# Antibody substitutions at a lipoprotein interface

The target is a lipoprotein, or possibly one domain of it.

Target sequence: MRVWLGASLMGLLAGCSLPTALAPGKPNVSEITSKTPKDYAQCVLPAWQRETSRTTQTDISNGYRITAPGSLASDEIVEVVKSKNGSLVSLYQGTPWAKSGSLKKVVQDCL

The site centers on the G94–S100 loop and the helix that follows, near another loop bearing L72. The binder was an antibody Fv.

Starting design: VH: EVQLVESGGGLVQPGGSLRLSCAASGYTFTDYYMHWVRQAPGKGLEWIGGIDIEYGLAIFSPKFKGRFTISADTSKNTAYLQMNSLRAEDTAVYYCARSDDDTGMDYWGQGTLVTVSS VL: DIQMTQSPSSLSASVGDRVTITCRASSSIPREHLHWYQQKPGKAPKLLIYSASTLYSGVPSRFSGSRSGTDFTLTISSLQPEDFATYYCQQMTLIATFGQGTKVEIK

H: and L: mark the antibody's heavy and light chains, each numbered sequentially, and unprefixed residues belong to the target. All structures and effects on binding described here were computed, not measured.

At the start, W97 lay against H:Y33, H:H35, H:W47, H:I59 and L:M92. H:D101 and L:H33 hydrogen-bonded to the loop's backbone, L:E32 reached S100 and S102, and H:E54 formed a salt bridge with K26.

## Trial 1: H:Y55H + H:L57M + H:A58N + H:D101K

This set ranked worse than the starting design and gave no reliable pose. H:Y55 had rested on A23 and K26, and H:L57 on L22. H:D101 had paired backbone to backbone with A98 and K99, so a lysine there may have been repelled by K99.

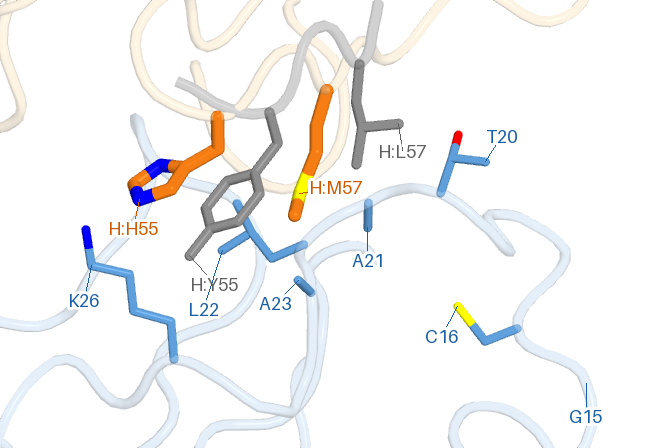
H:L57M and H:Y55H near L22, A23 and K26, with old side chains gray, new ones orange and target residues blue. The close-ups each come from a single predicted structure, whose polar contacts are dashed; a bond that most other predictions lack is treated as absent in the text.

## Trial 2: H:Y33F + H:Y55I + H:G56K + L:S28G

These substitutions also ranked worse, with the pose uncertain. H:Y33 had packed against P96 and W97, and phenylalanine kept its ring but lacked the hydroxyl. H:Y55I removed the ring beside K26, while both glycine exchanges could have altered loop flexibility. No single cause stood out.

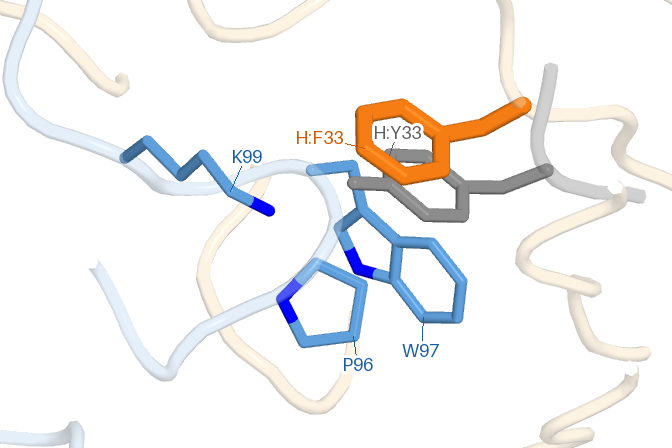
H:Y33F beside P96, W97 and K99.

## Trial 3: H:D102N + L:I29F

The pair ranked better and became the best design so far. In CDR-H3, H:D102 had only grazed W97, K99 and G101, whereas asparagine hydrogen-bonded to the K99 backbone. Its amide can donate a hydrogen bond, which aspartate ordinarily cannot, and this may explain the gain. L:F29 found no stable contact, and the pose shifted, taking H:Y55 off A23.

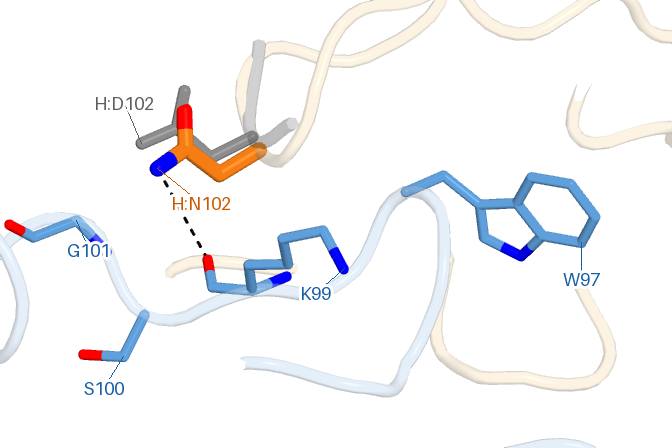
H:D102N beside W97, K99, S100 and G101.

## Trial 4: H:D101Y + L:H33G + L:M92Y

This combination ranked far worse than the trial 3 design. H:D101 and L:H33 had both held the backbone at A98, and L:M92 had lain against W97. No pose was dependable, but adding bulky rings while removing the histidine plausibly spoiled the fit around the loop.

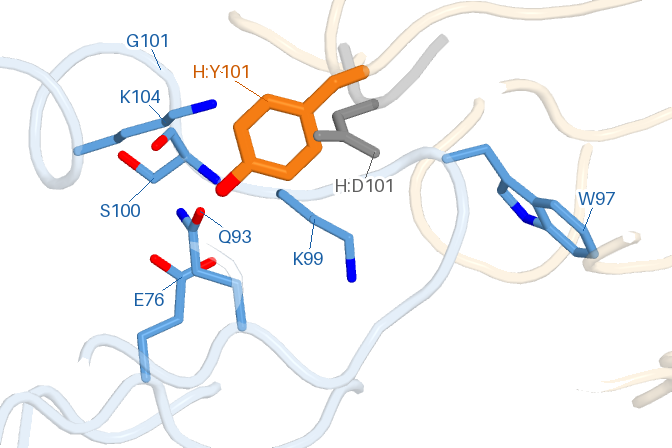
H:D101Y near W97, K99 and S100, with the variant laid onto the earlier pose.

## Trial 5: H:Y33D + H:Y55I + H:L57V + L:T93A

The prediction was harmful, and the binder's placement was unclear. H:Y33D exchanged a ring against P96 and W97 for a small charged group, a likely cost. L:T93 had bonded to W97 through its backbone, which alanine retains, and the other two positions had contributed little contact.

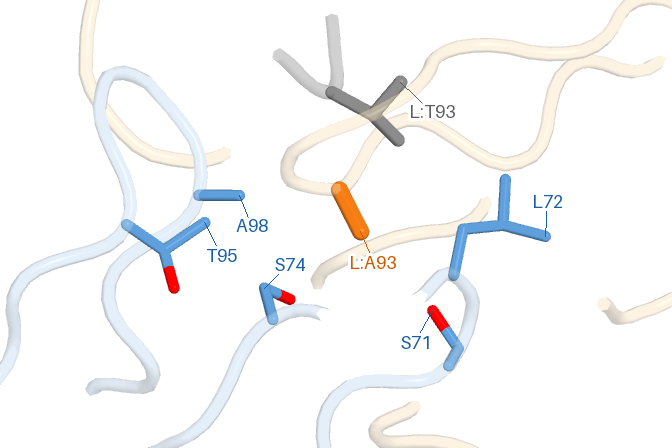
L:T93A near S71, L72 and A98.

## Trial 6: H:Y55R + L:R31H + L:E32D + L:I95H

Together these ranked far better and were carried forward. In CDR-L1, L:R31 had lacked a stable partner, but histidine packed against E51 and hydrogen-bonded to it. The shorter L:D32 kept bonds to S100 and S102, despite sitting near the like charge of E51. H:R55 reached the backbone of A21 and G94, and L:H95 brushed S71 and L72.

The pose shifted, losing the H:E54–K26 salt bridge and changing how H:D101 bonded to the loop. The new hold on E51 may have helped, though no substitution was tested alone.

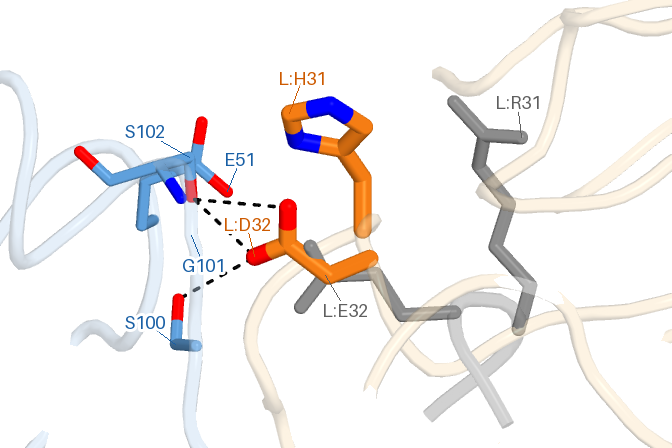
L:E32D and L:R31H beside E51, S100, G101 and S102.

## Trial 7: H:D101W + L:F29N + L:P30H + L:H31L

Against the trial 6 design, this variant ranked far worse and could not be placed reliably. H:D101 had bonded to the backbone from W97 to K99, where tryptophan may be too large. L:P30 had fitted against T52, S100 and L103, and leucine lacked the polar ring that L:H31 presented to E51.

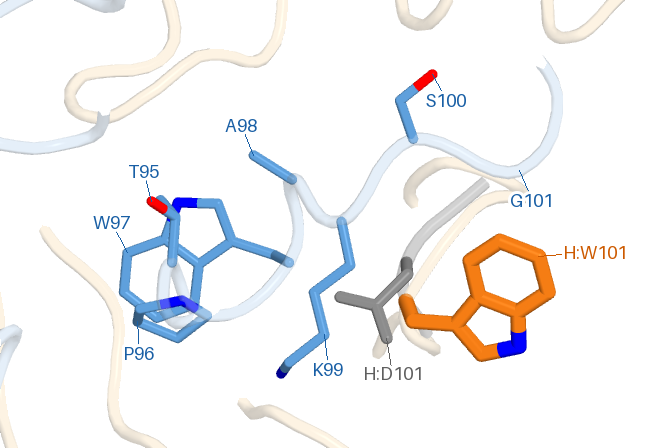
H:D101W along the T95–G101 stretch, with the variant laid onto the earlier pose.

## Trial 8: L:S27E + L:H95I

These two were predicted to be harmful. L:S27 had skimmed R54 and L:H95 had skimmed S71 and L72, but neither replacement made lasting contact. H:D101 returned to its earlier backbone pairing, and H:Y33 lost a hydrogen bond to K99. The effect may therefore have been indirect.

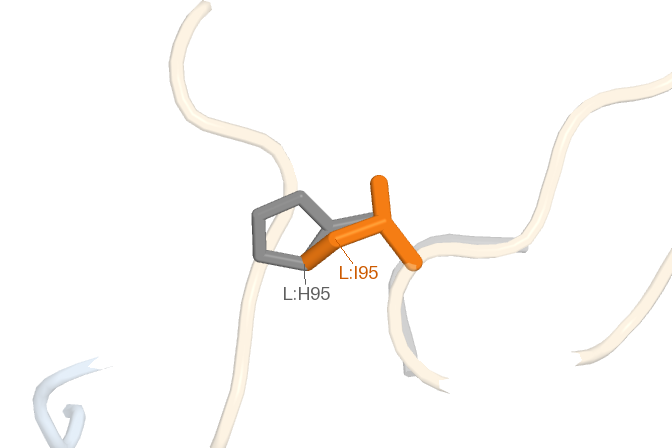
L:H95I, with the old binder laid onto the new pose and no target residue close enough to draw.

## Trial 9: H:Y33G + H:I51F + H:I59D + H:D101N

The result ranked far worse, with no trustworthy pose. H:Y33 and H:I59 had both covered P96 and W97, so glycine and aspartate probably stripped away much of that nonpolar surface. H:D101N also removed a negative charge beside K99.

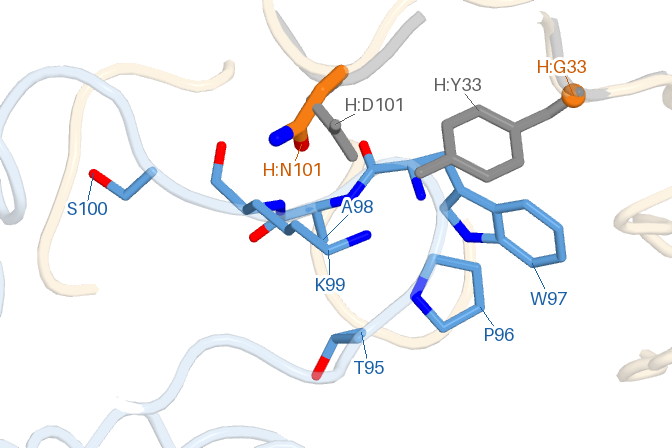
H:D101N and H:Y33G near P96, W97 and K99, with the variant laid onto the earlier pose.

## Trial 10: H:R55E + H:D101S + H:N102D + L:H31S

This set ranked worse. H:S101 and H:D102 gave up their predecessors' hydrogen bonds to the loop backbone, and H:E55 lost those to A21 and G94. L:S31 still bonded to E51 but no longer packed against it. The loss was plausibly spread across these positions.

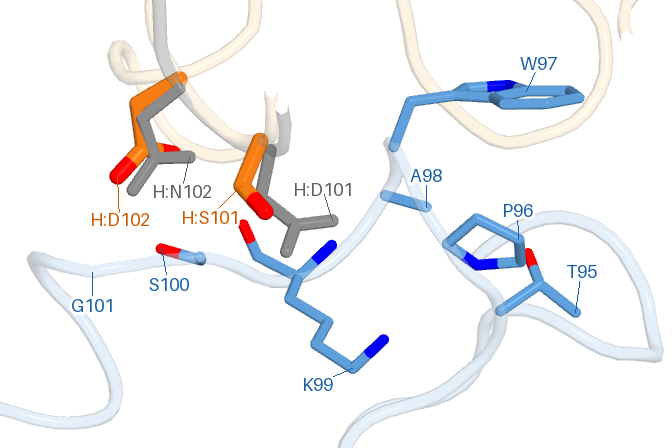
H:D101S and H:N102D along the T95–G101 stretch.

## Trial 11: H:D52N + L:S27E + L:L34F

These were predicted to be helpful, giving a new best design so far. In CDR-H2, H:D52 had merely rested on P96, while asparagine bonded to its backbone, presumably as a donor to the carbonyl. L:E27 formed a salt bridge with R54, which it had not done in trial 8, when L:H95 was also replaced. L:F34 made no stable contact. Nearby, H:L57 settled onto P96 as H:Y33 left it.

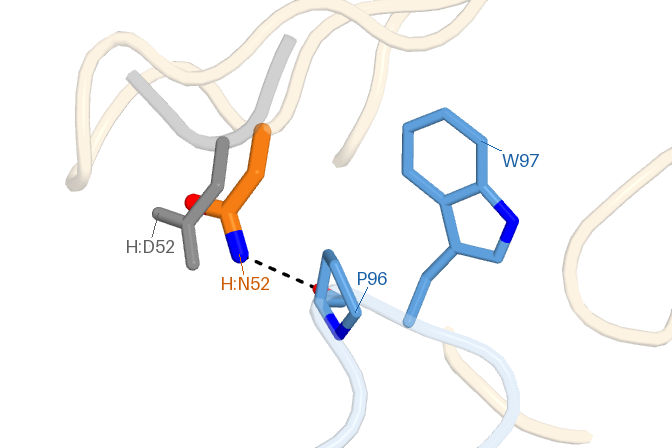
H:D52N beside P96 and W97.

## Trial 12: H:Y33Q + H:R55K + H:I59V

The variant ranked worse than the trial 11 design. H:Q33 and H:V59 still touched W97, though with smaller side chains. H:R55 had only grazed G94–P96, and lysine brought its positive charge close to K99. Repulsion may have contributed, as may the loss of the bond from H:D101 to the K99 backbone.

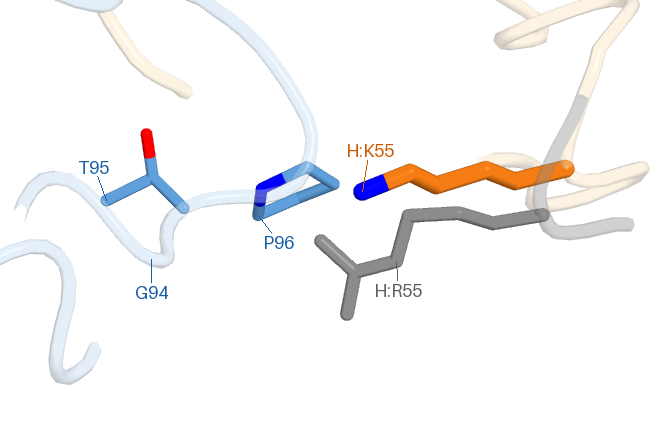
H:R55K near G94, T95 and P96.

## Trial 13: H:I53P + H:D101S + H:N102D + L:H33S

This group ranked far worse and left the pose unresolved. H:D101, H:N102 and L:H33 had together bonded to the backbone of A98, K99 and G101, a grip that the replacements probably weakened. H:I53 had no stable contact, but proline could have distorted CDR-H2.

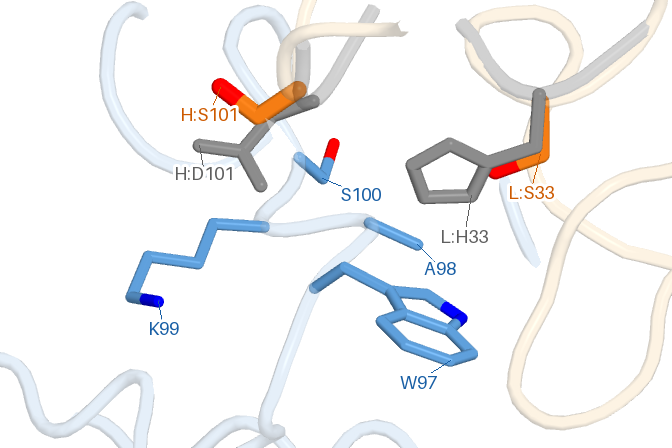
H:D101S and L:H33S beside W97–S100, with the variant laid onto the earlier pose.

## Trial 14: H:R55N + H:D101S + L:H31S + L:H33G

Again the design ranked far worse, without a credible pose. L:H33 had packed against A98 and S100, and L:H31 against E51. Removing both rings while shortening H:D101 likely left too little surface to seat the target.

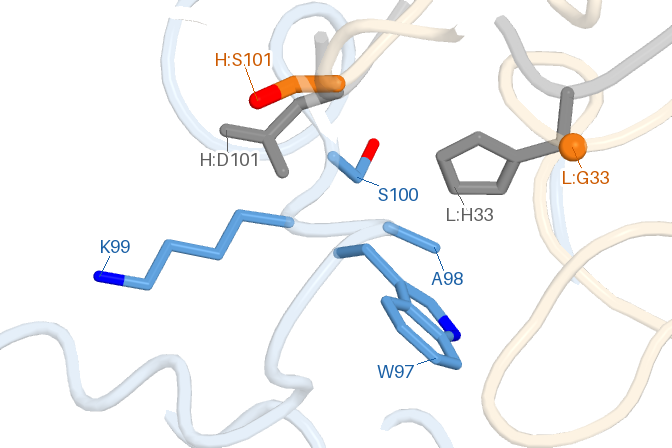
H:D101S and L:H33G beside W97–S100.

## Trial 15: H:N52D + H:N102D + L:H31S

These substitutions ranked far worse. Both aspartates lost the backbone bonds that the asparagines had made, to P96 from H:N52 and to K99 and G101 from H:N102. L:S31 held E51 only through its own backbone. This supported a need for amide donors, although the histidine's removal could share the blame.

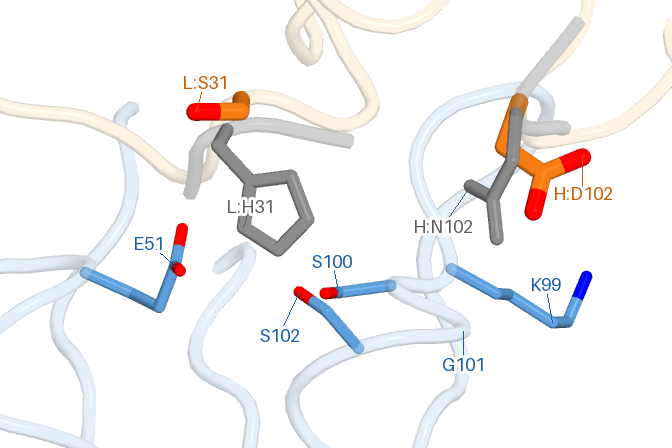
L:H31S and H:N102D near E51 and K99–S102.

## The best design

The trial 11 design was best overall, ranking far better than the start with a confidently predicted interface. It carried H:D52N + H:Y55R + H:D102N + L:S27E + L:I29F + L:R31H + L:E32D + L:L34F + L:I95H.

Final design: VH: EVQLVESGGGLVQPGGSLRLSCAASGYTFTDYYMHWVRQAPGKGLEWIGGINIERGLAIFSPKFKGRFTISADTSKNTAYLQMNSLRAEDTAVYYCARSDDNTGMDYWGQGTLVTVSS VL: DIQMTQSPSSLSASVGDRVTITCRASESFPHDHFHWYQQKPGKAPKLLIYSASTLYSGVPSRFSGSRSGTDFTLTISSLQPEDFATYYCQQMTLHATFGQGTKVEIK

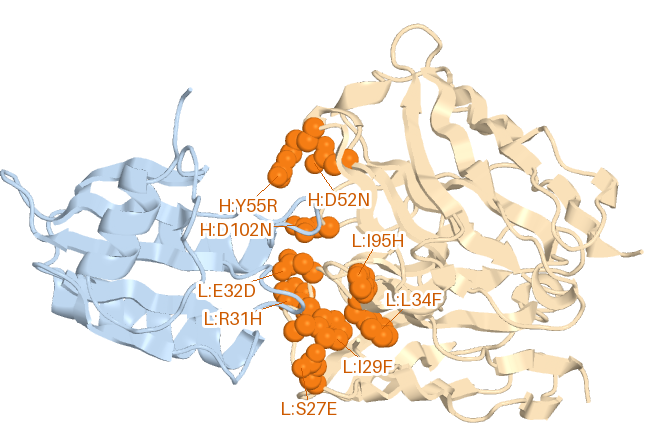
The final complex, with the target pale blue, the binder pale orange and side chains that differ from the start as orange spheres.

## What the predictions favor

The predictions favored enclosing W97 with aromatic and nonpolar side chains at H:Y33, H:H35, H:W47 and H:I59, with H:L57 and L:L94 against P96. The loop's backbone suited polar partners: amides at H:N52 and H:N102, a compact acid at H:D101 and a histidine at L:H33.

On the light-chain side, the favored arrangement put L:H31 and the framework residue L:R67 against E51, an acid at L:E27 opposite R54, and L:D32 at S100 and S102. L:P30 packed against S100 and L103, and L:H95 against L72.

Every variant that replaced H:Y33, H:D101, L:H31 or L:H33 ranked worse, as did those restoring aspartate at H:N102. The predictions thus argued against thinning the W97 pocket, crowding the loop, placing lysine near K99 or trading amide donors for acids. Because substitutions always came in groups, each preference remains an inference.